User: The target is a DUF2808 domain-containing protein from Actinomycetota.

Target sequence: MKKLIAALLALNLLGMAPASAHQPVDLLNSDTTPSAGPLLVDGTVSFAVRASFTKAGQKKAFRAALKEGDQLDVQYLIIDKKPENKLKNSKLPLLVITSPSGKKTTMKFTERTEFLETYSRTMYLYLSRISEVAEPGIYSFMITARTKSAITLGVGAREVPGEVLRGQ

Starting minibinder: DIREYLRLQAEFVEKRRRVREEARRRGLGPYWVKREYGRIFAEMFPKLLEANEEYERRERERQ

A model of the two together, with the target as the first chain:
Amino acid sequence: MKKLIAALLALNLLGMAPASAHQPVDLLNSDTTPSAGPLLVDGTVSFAVRASFTKAGQKKAFRAALKEGDQLDVQYLIIDKKPENKLKNSKLPLLVITSPSGKKTTMKFTERTEFLETYSRTMYLYLSRISEVAEPGIYSFMITARTKSAITLGVGAREVPGEVLRGQ
Amino acid sequence: DIREYLRLQAEFVEKRRRVREEARRRGLGPYWVKREYGRIFAEMFPKLLEANEEYERRERERQ
């Protein structure tokens, strides 16, 4: 009961509702590098970046722009259905985030928290979340598959319309 | 609003966790768990949907 109350208070942060209101961005097989992938023009706006892979070694990437004082919010989710919910963490795609200054962060799986996306009636699992003050500039997100799988990345927290650019 | 939506999400998740815990304690199979998940969904989904729609409505009014 104390954990439920604490979790409810933590969920009061905007980052806990991103999947239900995120604008979808489907990564394409041609989105193999950050420069080839889409640019989230305002990385504080809530996006649901979706990536699916048919085999190990496939790469998909995108970028997000953040300004000085912005918050970097990144959430790693999988659908709570077979086969994704039966994949060991060691088999799920790796996400490496590269900051504007070149700092690399590999997302670590620190949780397994259920979340119902109400409009699609779809259960998801949060596996990792990052919330920190951003470096101003362009962040690069590289996803590398370790088997056939699919993931959703929540980026941003503001539930307003956002812009996605391709062919930059 | 967002606080009620998050409260309902936490309640939904906790009810599902208790189903898994009971199934483990009593040795109940996956079909029993699936049935109980369906019961929880039928109970809570209308509440979750209503709360989410209210949150979305308020967000539109703020813009």

Expert: All structures and outcomes described here are computed predictions, unverified by experiment.

User: What does L48→Q/L49→F do to the binder?

Expert: This candidate ranks far lower than the start. Binder L48 grazes target L116 and T118, and binder L49 rests against target Y119. The mutant cannot be placed reliably, so contacts cannot show which mutation is responsible.

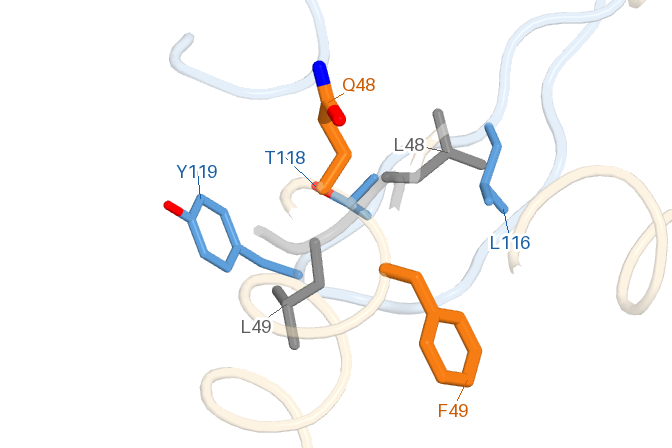
L48→Q/L49→F overlaid on the earlier pose near target L116, T118 and Y119, with old side chains gray, new ones orange and target residues blue. Throughout, dashed lines are the polar contacts of just the one model drawn; the description keeps to bonds found in a majority of the models.

User: What about E14→F?

Expert: It underperforms the start by a wide margin in silico. Binder E14 only brushes target L4, yet phenylalanine leaves no dependable binding pose. That marginal contact does not explain the drop.

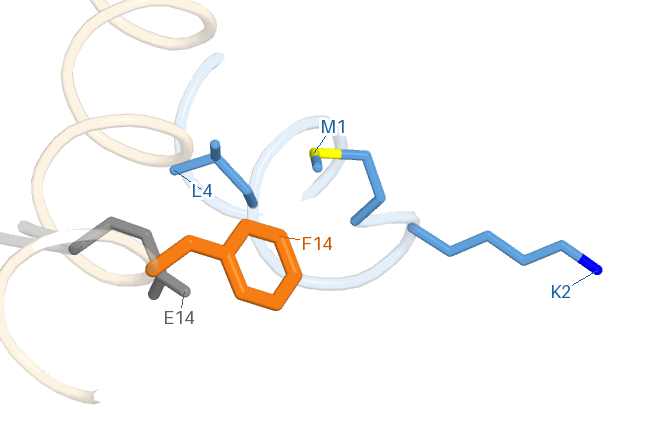
E14→F overlaid on the earlier pose near target M1, K2 and L4.

User: And N52→K?

Expert: It ranks higher and becomes the running best. The asparagine's hydrogen bond to target T118 gives way to lysine packing there, while contact with target Y119 persists. Binder Y5 gains a hydrogen bond to T118, and binder L49 also meets that threonine, suggesting a better fit around it.

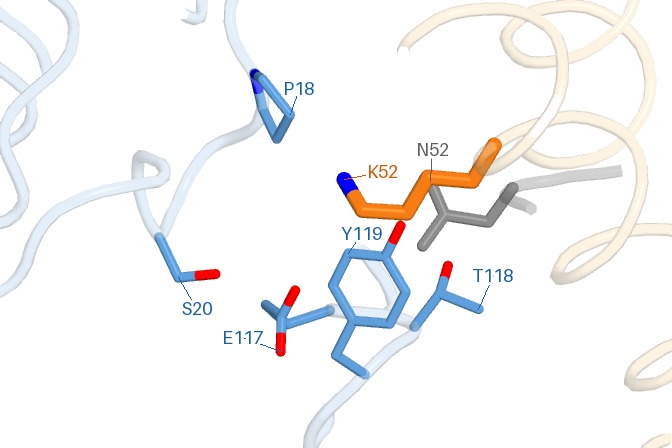
N52→K beside target E117, T118 and Y119.

User: How does L6→Y compare?

Expert: It ranks about level with the running best and is not kept. Binder L6 lies against target L11, whereas tyrosine finds no lasting partner. Binder K52 also leaves target T118, apparently at little cost.

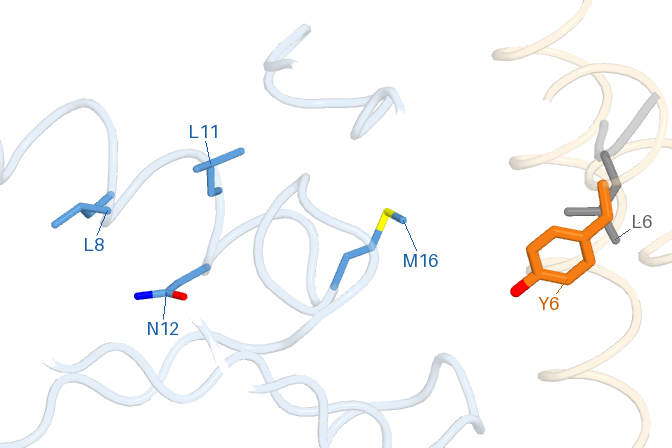
L6→Y near target L8, L11 and N12.

User: What happens with L6→F/F45→I?

Expert: Predicted affinity is essentially unchanged, so the running best stays. Binder position 6 again loses target L11. Binder F45 touches target T118 and R121, while the smaller isoleucine retains only R121.

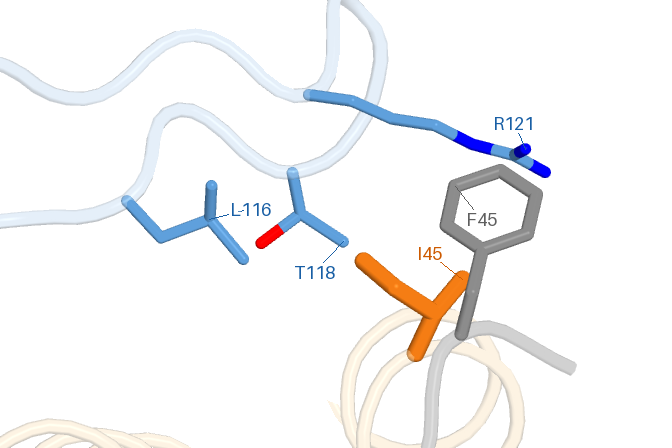
F45→I near target L116, T118 and R121.

User: And L6→Y/F45→Y?

Expert: This pair is expected to enhance affinity, and both mutations carry forward. Binder Y45 preserves the phenylalanine's packing and adds a hydrogen bond to the backbone of target T118. In the shifted pose, binder position 6 trades target L11 for a glancing touch on F115. Since L6→Y alone is neutral, the hydroxyl at 45 probably supplies the gain, at least alongside Y6.

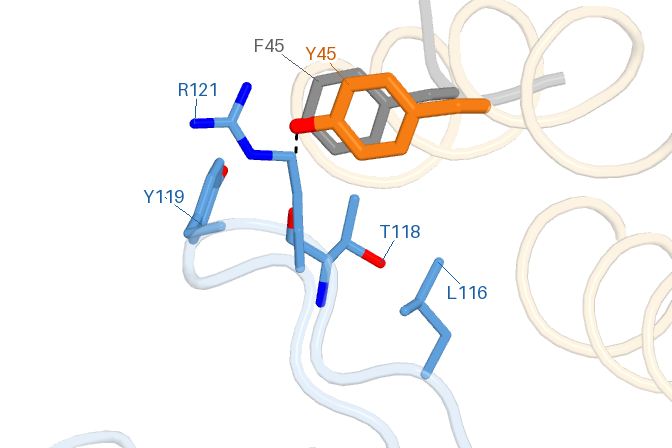
F45→Y beside target T118, Y119 and R121.

User: How does I2→L/R3→L/Y5→L/Q9→N fare?

Expert: It ranks far lower than the running best. Binder L2 newly reaches target P18, and binder L3 skims target L13. Binder N9 retains the glutamine's contacts with target F115 and the L116 backbone. Leucine at 5, however, loses the tyrosine's hydrogen bond to target T118, a plausible cause that this candidate does not isolate.

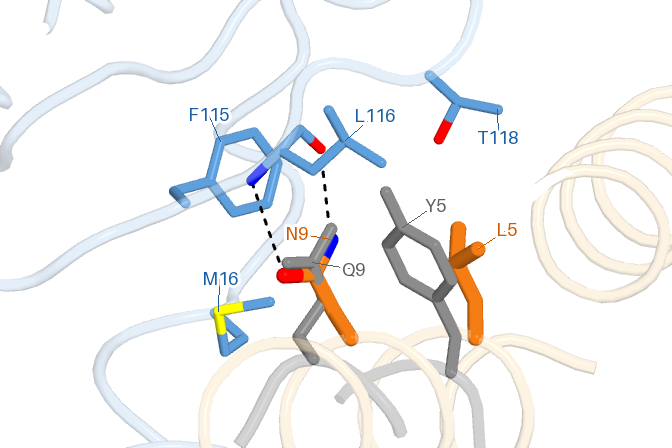
Y5→L/Q9→N near target F115, L116 and T118.

User: What about R3→Q/R7→K/L49→Y/E53→D?

Expert: The combination is expected to reduce affinity. Binder positions 3 and 7 have no stable target partner before or after, and Y49 meets target T118 and Y119 as leucine does. The shorter aspartate at 53 hardly reaches target Y119, which may contribute.

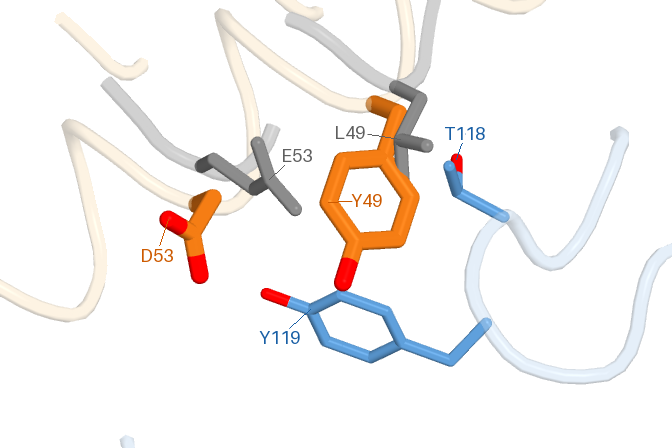
L49→Y/E53→D beside target T118 and Y119.

User: And Q9→N/V13→A/Y31→A/E53→I?

Expert: This candidate outperforms the running best in silico and replaces it. Binder N9 keeps target F115 and L116, binder A13 keeps target E114, and binder I53 keeps target Y119. Position 31 has no persistent contact either way. As the pose shifts, binder Y5 gains a hydrogen bond to the target L116 backbone, and binder R16 settles against target E114 and M123. Smaller side chains at 9 and 13 may let the first helix sit closer to the target strand.

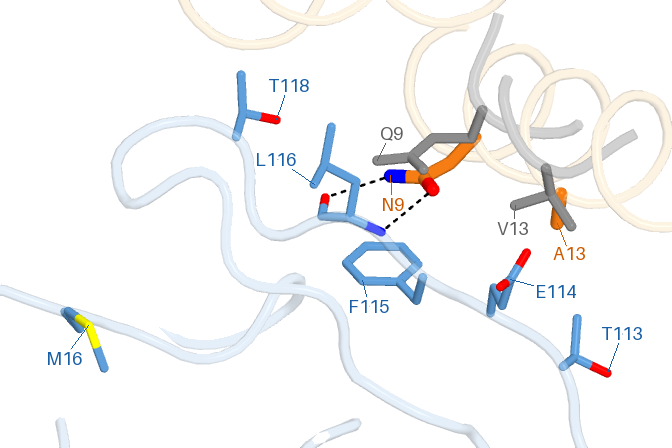
Q9→N/V13→A near target E114, F115 and L116.

User: What does L48→I/Y55→W do?

Expert: It ranks lower. Binder position 48 stays marginal. Tryptophan at 55 still leans on target E159 but lacks the tyrosine's hydrogen bond to its backbone, and binder R16 leaves target M123 as the pose moves. Either loss could matter.

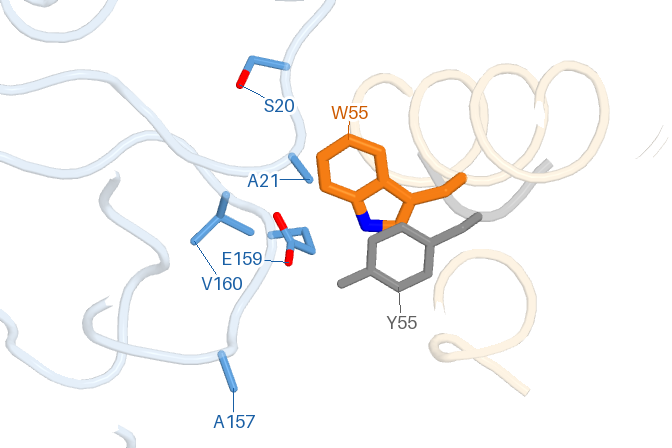
Y55→W near target E159 and V160.

User: How about K52→L/E56→Y?

Expert: The pair ranks higher and becomes the running best. Binder K52 hydrogen-bonds to the target A19 backbone, binder E56 does so to target Y119, and both lie against Y119. After the pose shifts, binder L52 meets target T118, and binder Y56 covers target L11 and A19. Those nonpolar surfaces plausibly suit uncharged side chains, though neither mutation can be credited alone.

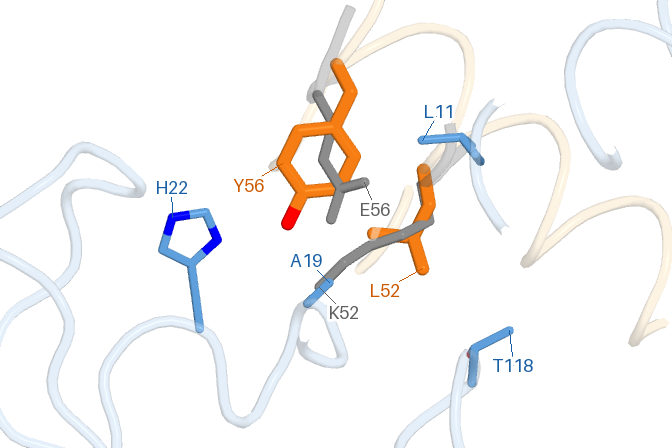
K52→L/E56→Y near target L11, A19 and T118, with the old binder overlaid on the new pose.

User: And F12→Y/R16→F/L52→A/Y55→G?

Expert: It underperforms heavily in silico. Binder position 12 loses target L116 and M123. Binder F16 touches both, but cannot replace the arginine's salt bridge to target E114. Trimming positions 52 and 55 removes packing against target T118 and E159, and binder Y5 and Y45 lose their hydrogen bonds to the T118 backbone. The damage is probably cumulative.

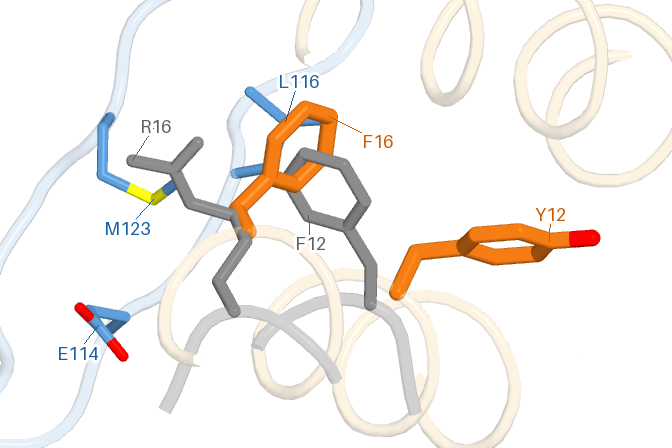
F12→Y/R16→F near target E114, L116 and M123.

User: What happens with I2→Y/Y45→T?

Expert: It is expected to reduce affinity. Binder Y2 keeps target E159 and adds A21 and H22. But binder Y45 lies across target L116, T118 and R121, hydrogen-bonding to the last two, while threonine makes only faint contacts. It is probably too short to fill that role.

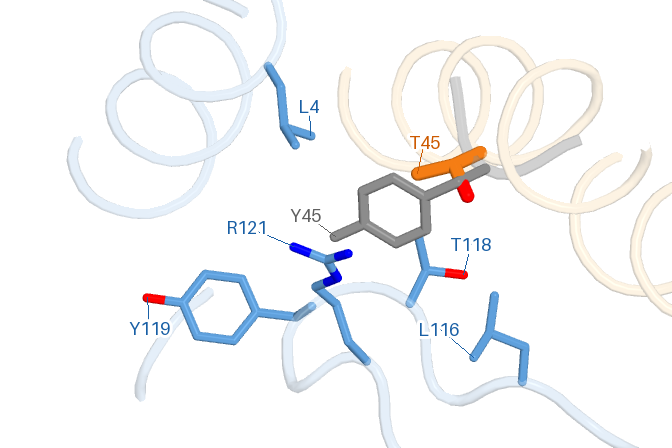
Y45→T near target L116, T118 and R121.

User: How does N9→K/R16→L/Y45→W/Y55→N compare?

Expert: This candidate ranks far lower. It replaces the binder residues that hydrogen-bond to the target backbone at L116, T118 and E159, plus a salt-bridge partner of target E114. No trustworthy pose emerges, so the individual effects are unknown.

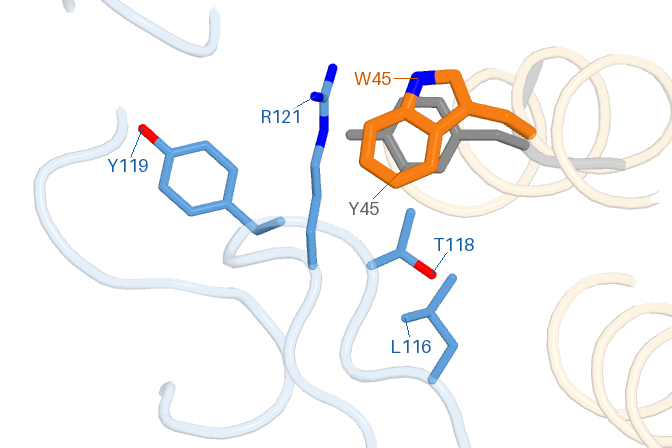
Y45→W overlaid on the earlier pose near target L116, T118 and R121.

User: What about N9→Q/A13→V?

Expert: Restoring these starting residues underperforms the running best in silico. Both positions keep their partners, but binder Y5 loses its hydrogen bond to the target T118 backbone, and binder I2 and R16 lose target E159 and M123, respectively. This supports the idea that the smaller pair helps its neighbours fit, without separating the two.

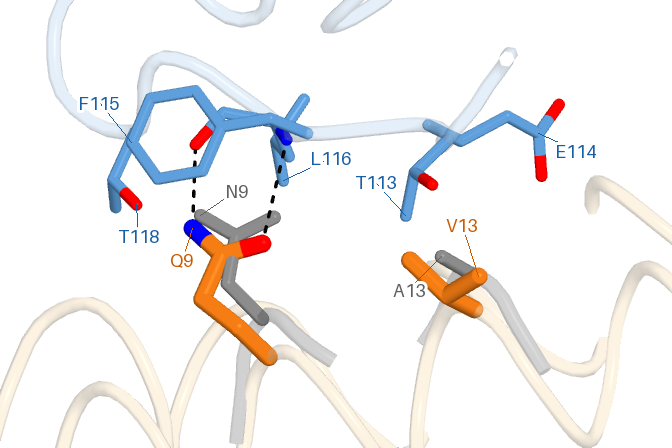
N9→Q/A13→V beside target E114, F115 and L116.

User: And I2→L/Y56→N?

Expert: It ranks about the same and is not adopted. Binder position 2 stays on target E159. Position 56 exchanges target L11 and A19 for M16 and a hydrogen bond to Y119. In the shifted pose, binder L49 and L52 also reach target Y119, perhaps offsetting the losses.

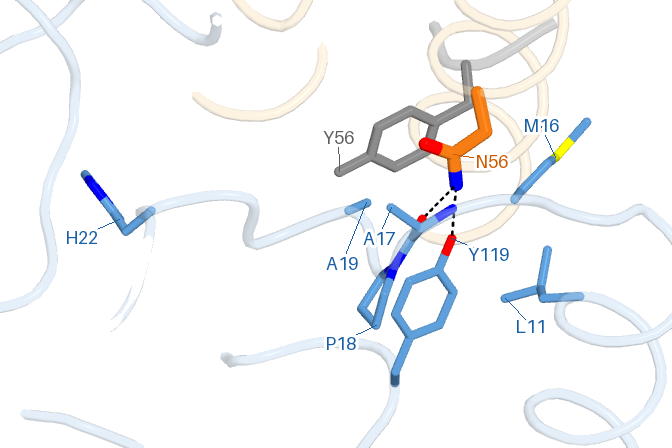
Y56→N near target L11, M16, A19 and Y119.

User: What does F12→M/A13→V/L49→A/E50→D do?

Expert: It is expected to reduce affinity sharply. Beforehand, binder F12 contacts target L116 and M123, binder A13 contacts target E114, and binder L49 contacts target L8 and T118, while binder E50 has no regular partner. Lost hydrophobic packing is a possible cause, but the mutant has no reliable pose to confirm it.

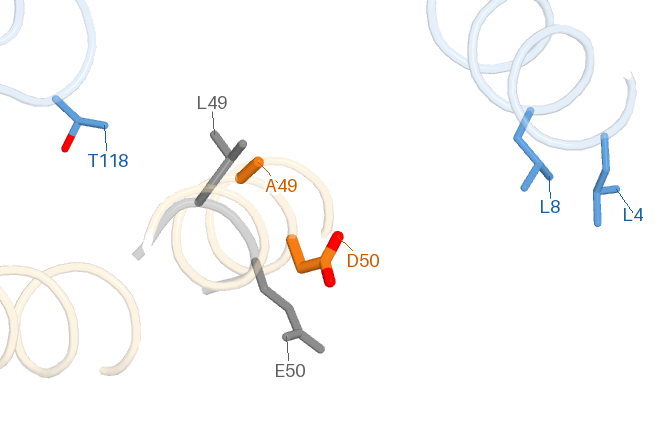
L49→A/E50→D overlaid on the earlier pose near target L4, L8 and T118.

User: How about Y5→F/A13→N?

Expert: The pair ranks far lower. Binder F5 retains the ring contacts with target F115 and T118 but, lacking a hydroxyl, loses the hydrogen bonds to target L116 and T118. Binder N13 adds a bond to the target E114 backbone, while binder I2, Y6 and F12 lose contacts. The missing hydroxyl is a likely cause, although bulk at 13 may contribute.

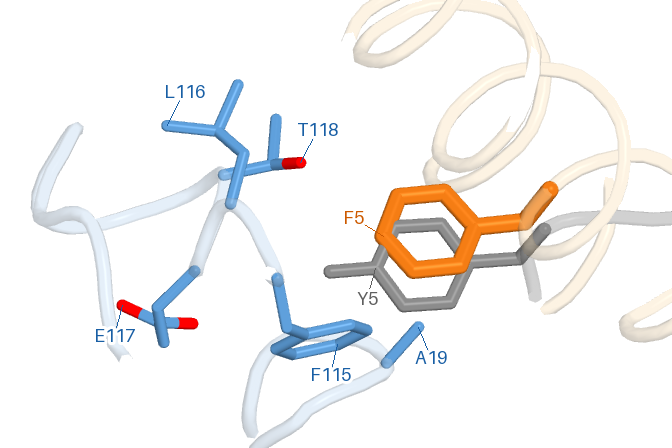
Y5→F beside target F115, L116 and T118.

User: And L49→R/L52→I?

Expert: In silico, it greatly underperforms the running best. Both binder leucines rest on target T118, with L49 also reaching target L8. Arginine merely grazes T118, and isoleucine holds no contact. Charge at 49 or branching near the backbone at 52 may spoil the fit.

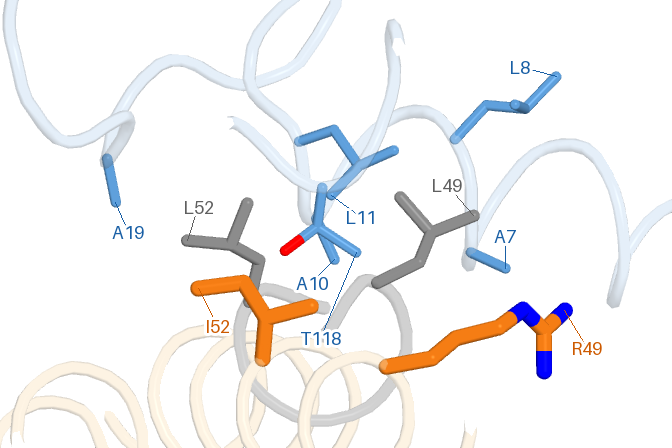
L49→R/L52→I near target L8, L11 and T118.

User: Which design is best overall?

Expert: The candidate that adds K52→L/E56→Y ranks far higher than the start and has a confidently predicted interface. Altogether it carries L6→Y/Q9→N/V13→A/Y31→A/F45→Y/N52→L/E53→I/E56→Y.

Final sequence: DIREYYRLNAEFAEKRRRVREEARRRGLGPAWVKREYGRIFAEMYPKLLEALIEYYRRERERQ

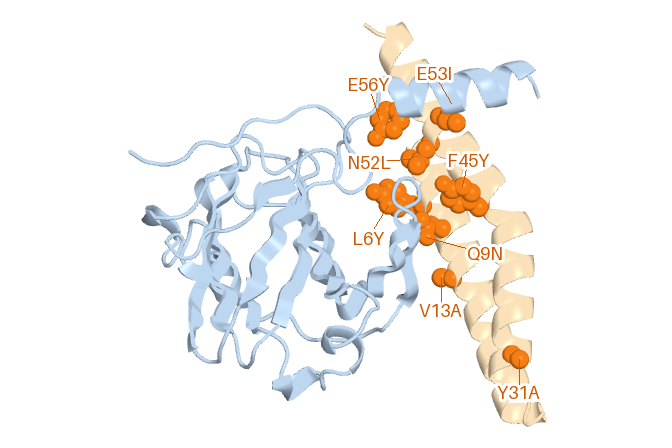
The final complex, with the target pale blue, the binder pale orange and side chains that differ from the start as orange spheres.

User: What does this target want from a binder?

Expert: The predictions favor packing combined with hydrogen bonds to the target's backbone. Binder tyrosines provide both: Y5 at target L116 and T118, Y45 at target T118, and Y55 at target E159. Along the first helix, they favor compact N9 and A13 against the target strand, hydrophobic F12 over target L116 and M123, and positive R16 and R20 beside target E114.

On the second helix, they favor leucines at 49 and 52 around target T118, with binder I53 and Y56 against target L11. Binder positions 2, 6 and 56 appear more tolerant.

The predictions disfavor removing those tyrosines' hydrogen bonds, enlarging 9 and 13 together, and placing phenylalanine at 14. Candidates replacing binder F12, R16 or L49 also rank lower, though always with other mutations present, so those preferences remain inferences.